# Substitutions in a minibinder against hydantoin racemase

The target is hydantoin racemase from Hyphomicrobiales.

Target sequence: MSSLLLLPALLRQLVPTNKIAVLTYDSTHCGDDLLGLNDPADRARIVVGGIEGGKFWRDELKRPAPPVDVAAIETDVAACVARLRVKDPQISTLLFECAGFPLVAAAIRRISKLPVYDITSLCRLTIASVA

Starting binder: SDKRFEELYNVLKNFFSDEFMEELRDAFEKMDDDKKEELIERIKRIMKEAIKDMPSFSPYLHVLN

Structure prediction before any mutation:
């Protein structure tokens, strides 16, 4: 179960002109098939960005993998968000697809001033519902 | 079980903030035993699907089975 499963619900929360930015590790590996949206109007509201070429991106290619550098993740993700918003100012919500990004969700919320969803959103829903 | 939760907790702390991890532990400790087991299994499935296609996270997969 991927955080991308949140997309249909998030699209319905937003006015039709608003867009969702999906933040992933490598955007070339997050095509339309993974988004799971059959309606072209819905797909047109999704902007995918990756952190290709950043420090965290490069670190995750190394073997053995170095310790997780949270500051590098924040830098890479913040830069990606900024790039996407220049191209698409209607972005009003961020969705983290990569399992490594939740550590920086609070920081990105503060920097971007946008809502941030990730896999912990599904975990919190589960905690509240099982309890 | 508390032992199964601690194994899961030690994996999840590598991905999530201390604030979320505290929230998870607090909720778990208040649950009845059958709810504890259900929470563990559901969270494991969520995380297994989240990391299964990411080679850098493959060391964590055995704990999530």
């Amino acid at each position: 179960m991927s955080s991308l499963l949140l997309l249909p619900a998030l699209l319905r929360q937003l006015v039709p002109t608003n867009k969702i930015a999906v933040l992933t590790y490598d955007s070339t590996h997050c095509g339309d098939d993974l988004l799971g949206l059959n309606d072209p109007a819905d797909r047109a509201r999704i902007v995918v960005g990756g952190i290709e070429g950043g420090k965290f991106w490069r670190d995750e290619l190394k073997r053995p993998a170095p310790p997780v550098d949270v500051a590098a993740i924040e830098t890479d993700v913040a830069a990606c968000v900024a790039r996407l918003r220049v191209k698409d100012p209607q972005i009003s919500t961020l969705l983290f697809e990569c399992a490594g990004f939740p550590l920086v969700a609070a920081a990105i919320r503060r920097i971007s001033k946008l809502p941030v969803y990730d896999i912990t959103s599904l975990c919190r829903l589960t905690i509240a519902s099982v309890a | 079980s508390d032992k199964r939760f601690e194994e899961l907790y030690n994996v999840l702390k590598n991905f999530f903030s201390d604030e979320f991890m505290e929230e998870l532990r607090d909720a778990f400790e208040k649950m009845d035993d059958d709810k504890k087991e259900e929470l563990i299994e559901r969270i494991k499935r969520i995380m297994k699907e989240a990391i299964k296609d990411m080679p850098s996270f493959s060391p964590y997969l055995h704990v999530l089975n």

All structures and binding effects here are computed rather than measured, and they may be mistaken.

## 1. S17A/F20L/F57D

Predicted affinity is lower for S17A/F20L/F57D, so the starting design remains the parent. Binder F20, in helix 2, spans target T120, C123, R124 and I127, whereas leucine reaches only T120 and R124. F57D trades contact with target A99 and G100 for a salt bridge to target R63, which probably cannot repay the lost aromatic packing.

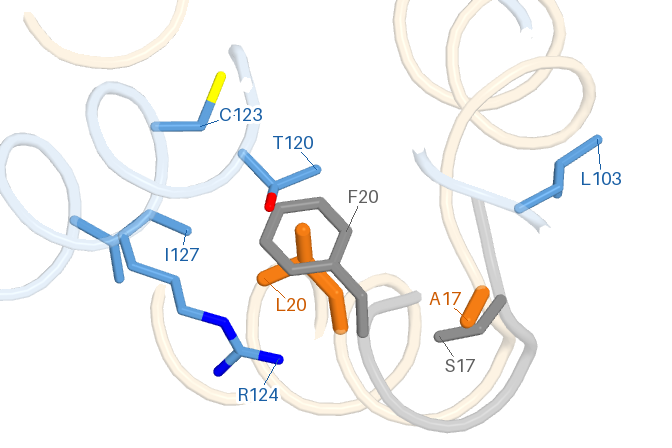
F20L and S17A, with old side chains in gray, new ones in orange and target L103, T120, C123, R124 and I127 in blue. In every panel, a dashed line is a polar contact in that particular model; the discussion ignores those that don't recur across predictions.

## 2. I43K/M47R

The calculation strongly disfavors I43K/M47R. In the parent's helix 3, I43 lies against target C123 and T126, and M47 against target I119. The mutant cannot be placed reliably, plausibly because it brings charges onto a largely nonpolar surface.

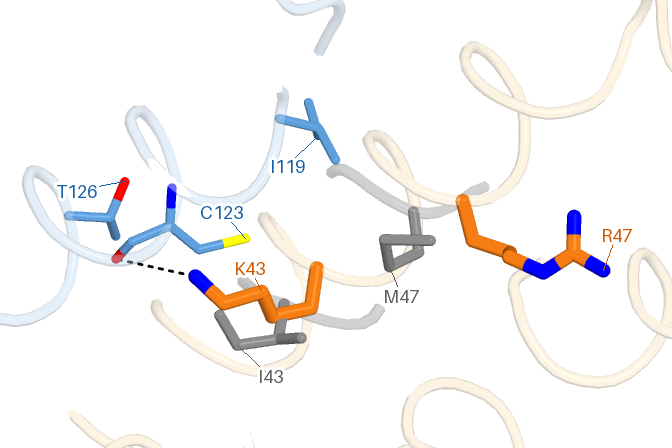
I43K and M47R with target I119, C123 and T126.

## 3. F15Y/K35L/I51Y

F15Y/K35L/I51Y is expected to hurt binding greatly. Binder residue 15 shifts from target A99 to P102, L103 and T120, while binder Y51 settles against A99 and binder F57 leaves it. K35L removes a contact with target A131. The tyrosines may displace the binder, but their effect is not separable from the loss of lysine.

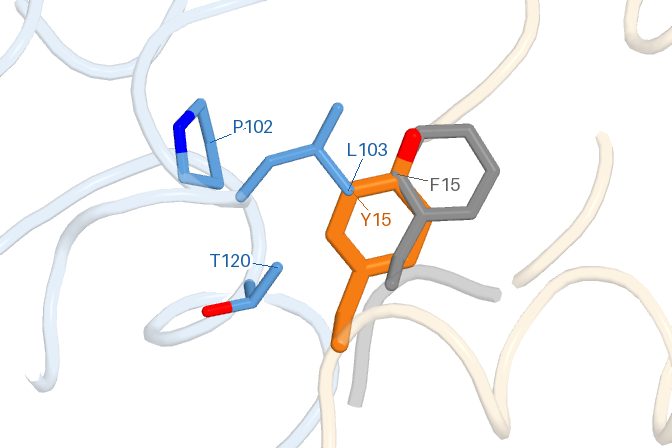
F15Y with target P102, L103 and T120, the parent overlaid on the new pose.

## 4. F16L/D18K/D33S

F16L/D18K/D33S has higher predicted affinity and becomes the parent. Binder L16 keeps target P102 and T120 but gives up I119. Binder M54 gains target F56, and binder S56 adds a backbone hydrogen bond to target E60. A smaller residue 16 may let the binder seat better, though the charge changes at binder positions 18 and 33 could contribute without lasting contact.

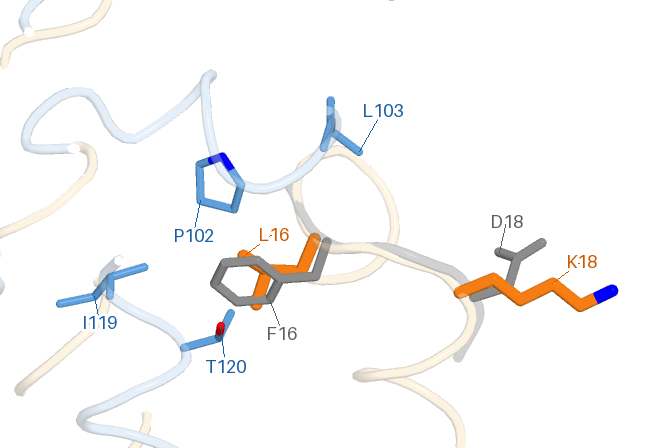
F16L and D18K with target P102, L103, I119 and T120.

## 5. F15V/F28Y/F57Y

Predicted affinity is about unchanged with F15V/F28Y/F57Y, and the parent is retained. Binder residue 15 only grazes the target in either form, and residue 28 makes no stable contact. Binder Y57 covers target A99 and G100 as phenylalanine does, suggesting room for a hydroxyl.

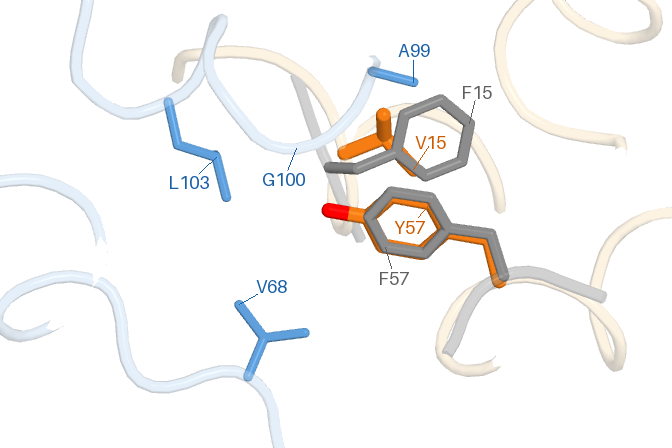
F57Y and F15V with target V68, A99, G100 and L103.

## 6. F15V/R25K/P55G

F15V/R25K/P55G is roughly neutral in the calculation and is not kept. Binder P55 rests against target R63, while glycine instead makes a backbone hydrogen bond to target E60, possibly an even exchange. Binder residue 15 stays marginal, and residue 25 remains outside the interface.

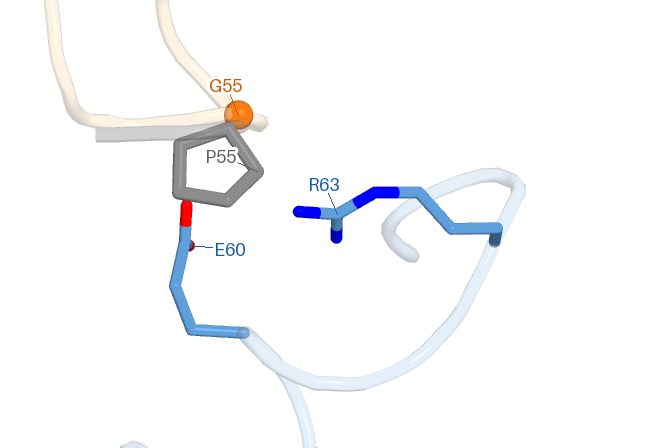
P55G with target E60 and R63.

## 7. F15W/F20I/R42Y

Predicted affinity is far lower for F15W/F20I/R42Y, and its binding mode is uncertain. The mutant removes the binder F20 ring from the target helix running through T120 and I127, and replaces binder R42 beside target T126. Either loss, or the bulk of tryptophan, could be responsible.

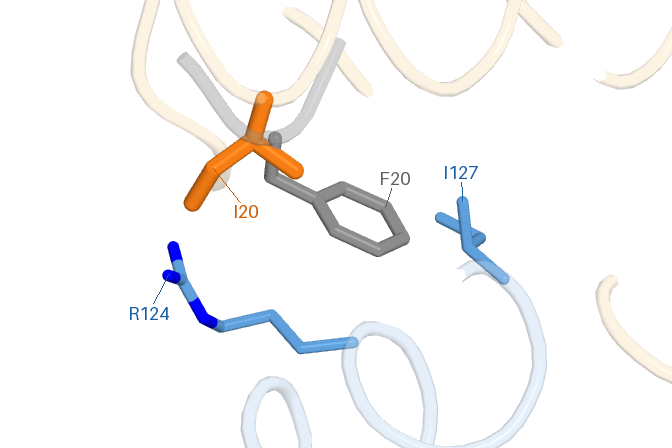
F20I with target R124 and I127, the parent overlaid on the new pose.

## 8. F15Y/L39N/I43T

F15Y/L39N/I43T is heavily disfavored and yields no dependable model of the complex. In the parent, L39 meets target I127, and I43 meets target C123 and T126. Polar replacements probably weaken this hydrophobic face of binder helix 3, although F15Y may share the blame.

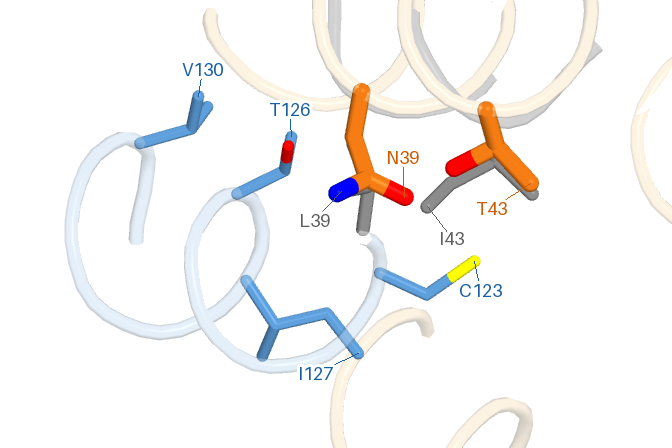
L39N and I43T with target C123, T126, I127 and V130.

## 9. L39E/R42M/A50V

With L39E/R42M/A50V, predicted affinity is much lower. Binder residue 39 moves from target I127 to V130, and binder I43 loses target C123. Binder M42 retains target T126, and V50 adds target A99 alongside I119. Glutamate likely suits the nonpolar I127 patch poorly, and the branched valine may also shift the helix.

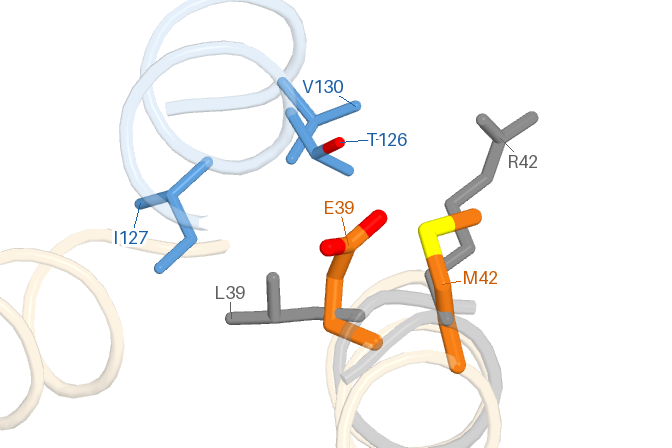
L39E and R42M with target T126, I127 and V130.

## 10. F15V/D34K/F57Y

F15V/D34K/F57Y makes little predicted difference, so the parent stands. Binder Y57 reaches target V68 as well as A99 and G100, while binder V15 is peripheral and K34 has no stable partner. The wider contact brings no evident net benefit.

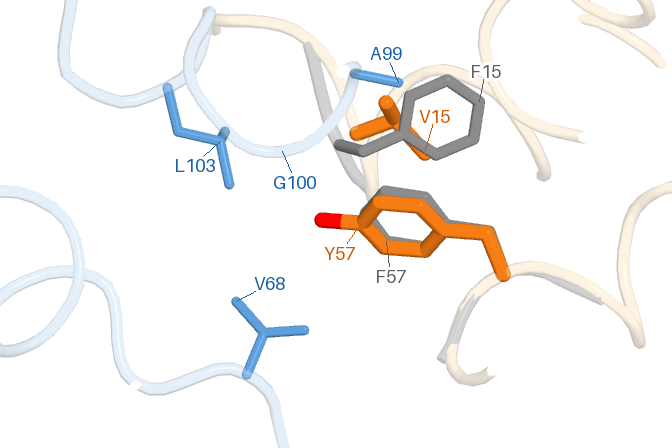
F57Y and F15V with target V68, A99, G100 and L103.

## 11. S17G/D32N/E49D

The calculation favors S17G/D32N/E49D, which is carried forward. Binder E49 only brushes target M1, whereas the shorter aspartate hydrogen-bonds to its backbone. Binder G17 lies in a loop close to target P102 and L103, and binder N32 has no lasting contact. The new bond is a plausible cause, but glycine might also ease the turn.

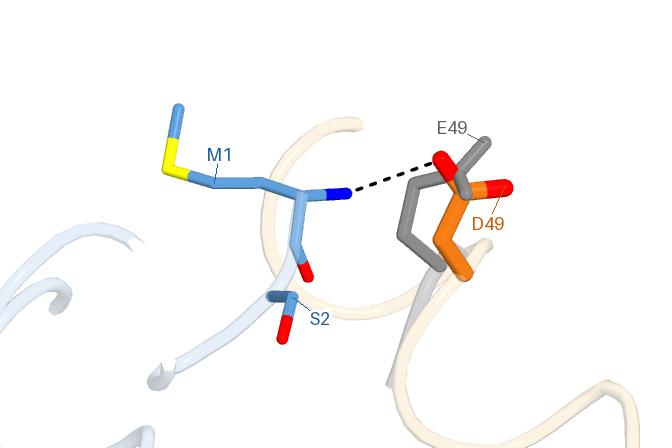
E49D with target M1 and S2.

## 12. F15V/L24F

F15V/L24F is expected to help and becomes the parent. Binder F24 meets target I127, as leucine does, but offers a broader nonpolar surface. Nearby contacts rearrange: binder L39 gains target T126, for example, while binder I46 loses target L122 and C123. Because the earlier mutants containing F15V are neutral, L24F is the likelier contributor, though it is not tested alone.

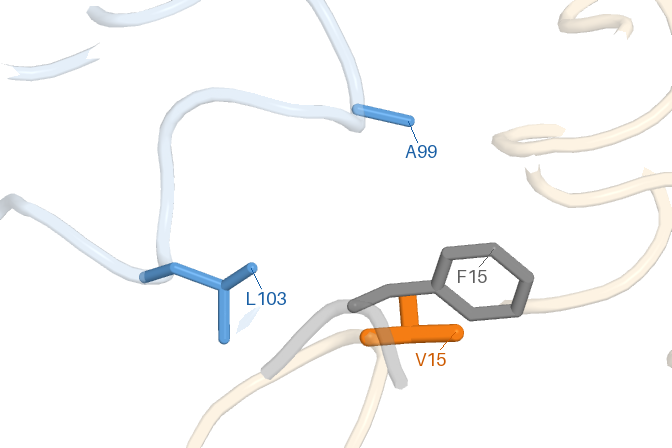
F15V with target A99 and L103.

## 13. N14D/E38I

N14D/E38I leaves predicted affinity about level and is not adopted. Binder residue 14 skims target L103 either way. Binder residue 38 contacts target V130 as glutamate or isoleucine, suggesting that this site accepts charged and nonpolar side chains alike.

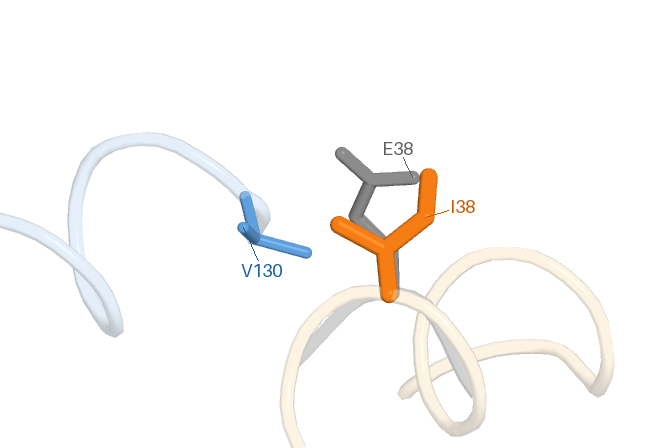
E38I with target V130.

## 14. V15K/M54R/S56H

Predicted affinity is lower for V15K/M54R/S56H. Binder M54 nestles among target F56, C98, A99 and G100, and arginine abandons these for a salt bridge to target E97. Binder H56 still hydrogen-bonds to target E60 but lacks serine's backbone bond, and binder K15 remains marginal. The new ion pair apparently fails to offset the losses.

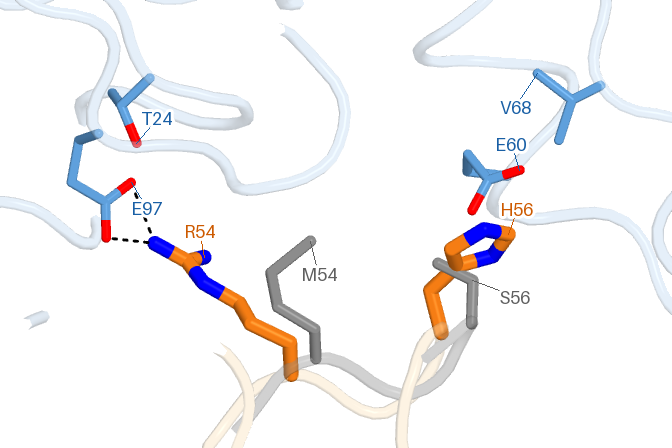
M54R and S56H with target T24, E60, V68 and E97, the parent overlaid on the new pose.

## 15. L16F/R42N/I51F

L16F/R42N/I51F is expected to hurt considerably. Binder F16 regains target I119, F51 presses on target A99, and N42 keeps target T126. However, binder M31 loses target A131, and binder K35 loses its hydrogen bond there. The added rings may pry the binder out of position, a reading consistent with mutants 3 and 4.

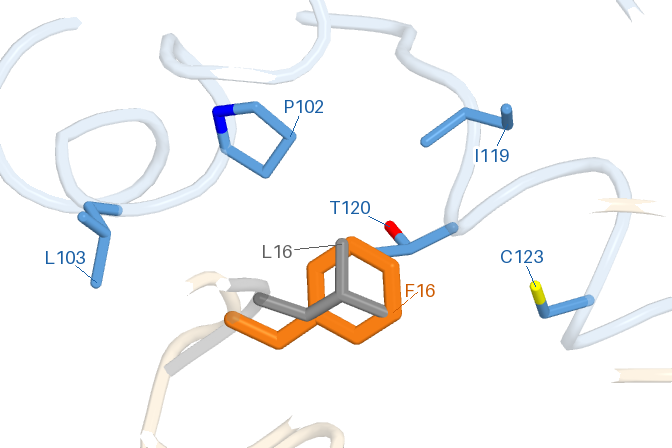
L16F with target P102, L103, I119, T120 and C123.

## 16. E23D/F24D/A50I

The calculation strongly disfavors E23D/F24D/A50I and finds no convincing placement. In the parent, E23 forms a salt bridge with target R124, F24 covers target I127, and A50 sits near target A99 and I119. A shortened acid, a charge facing I127 and added bulk at binder position 50 are all possible causes.

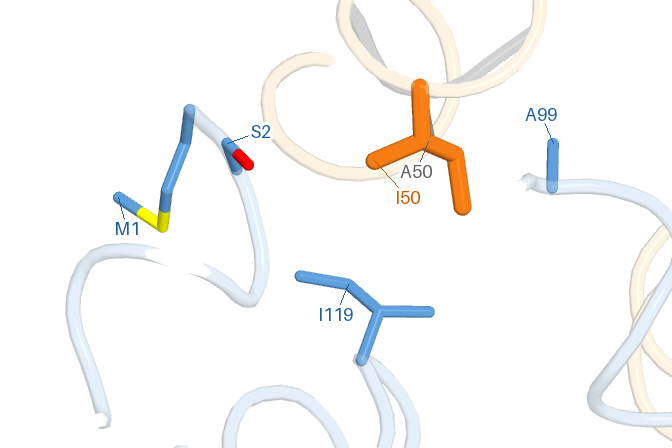
A50I with target M1, S2, A99 and I119.

## 17. V15S/K35L/M54F

V15S/K35L/M54F has far lower predicted affinity. Binder L35 keeps target V130 but loses lysine's hydrogen bond to the backbone of target A131. Binder F54 retains target C98 and A99, gaining Y25 at the cost of F56 and G100. Binder S15 stays peripheral, so the other substitutions seem the likelier causes.

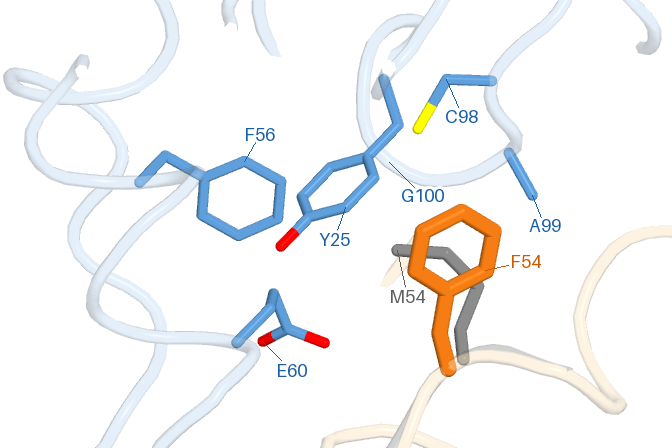
M54F with target Y25, F56, E60, C98, A99 and G100.

## Final design

Mutant 12 is the best overall, carrying F15V/F16L/S17G/D18K/L24F/D32N/D33S/E49D. Its predicted affinity is far higher than that of the starting binder, and its interface is modelled with confidence.

Final binder: SDKRFEELYNVLKNVLGKEFMEEFRDAFEKMNSDKKEELIERIKRIMKDAIKDMPSFSPYLHVLN

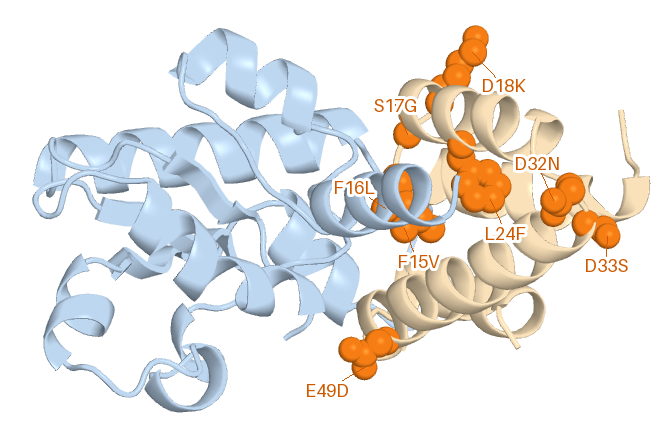
The final complex, with the target in pale blue, the binder in pale orange and side chains that differ from the start as orange spheres.

## What the predictions favor

Every mutant combines substitutions, so preferences at single positions are inferred. The predictions favor a hydrophobic face against the target helix from I119 to V130, with aromatic binder F20 and F24 and aliphatic L39, I43 and I46. Binder L16 covers target P102 and T120. Around target G100, the preferred binder residues are a flexible methionine at 54 and phenylalanine or tyrosine at 57.

Polar binder residues border this core: E23 pairs with target R124, K35 bonds to the backbone of target A131, and S56 bonds to target E60. Binder R42 lies against target T126. Binder D49 contacts target M1, although its hydrogen bond is absent from the final model.

The calculation disfavors mutants that put polar or charged residues at binder positions 24, 39, 43 or 47, shrink F20, or replace K35 with leucine. It also disfavors those that add bulk at 15, 16, 50 or 51, or exchange nonpolar packing at 54 or 57 for a salt bridge.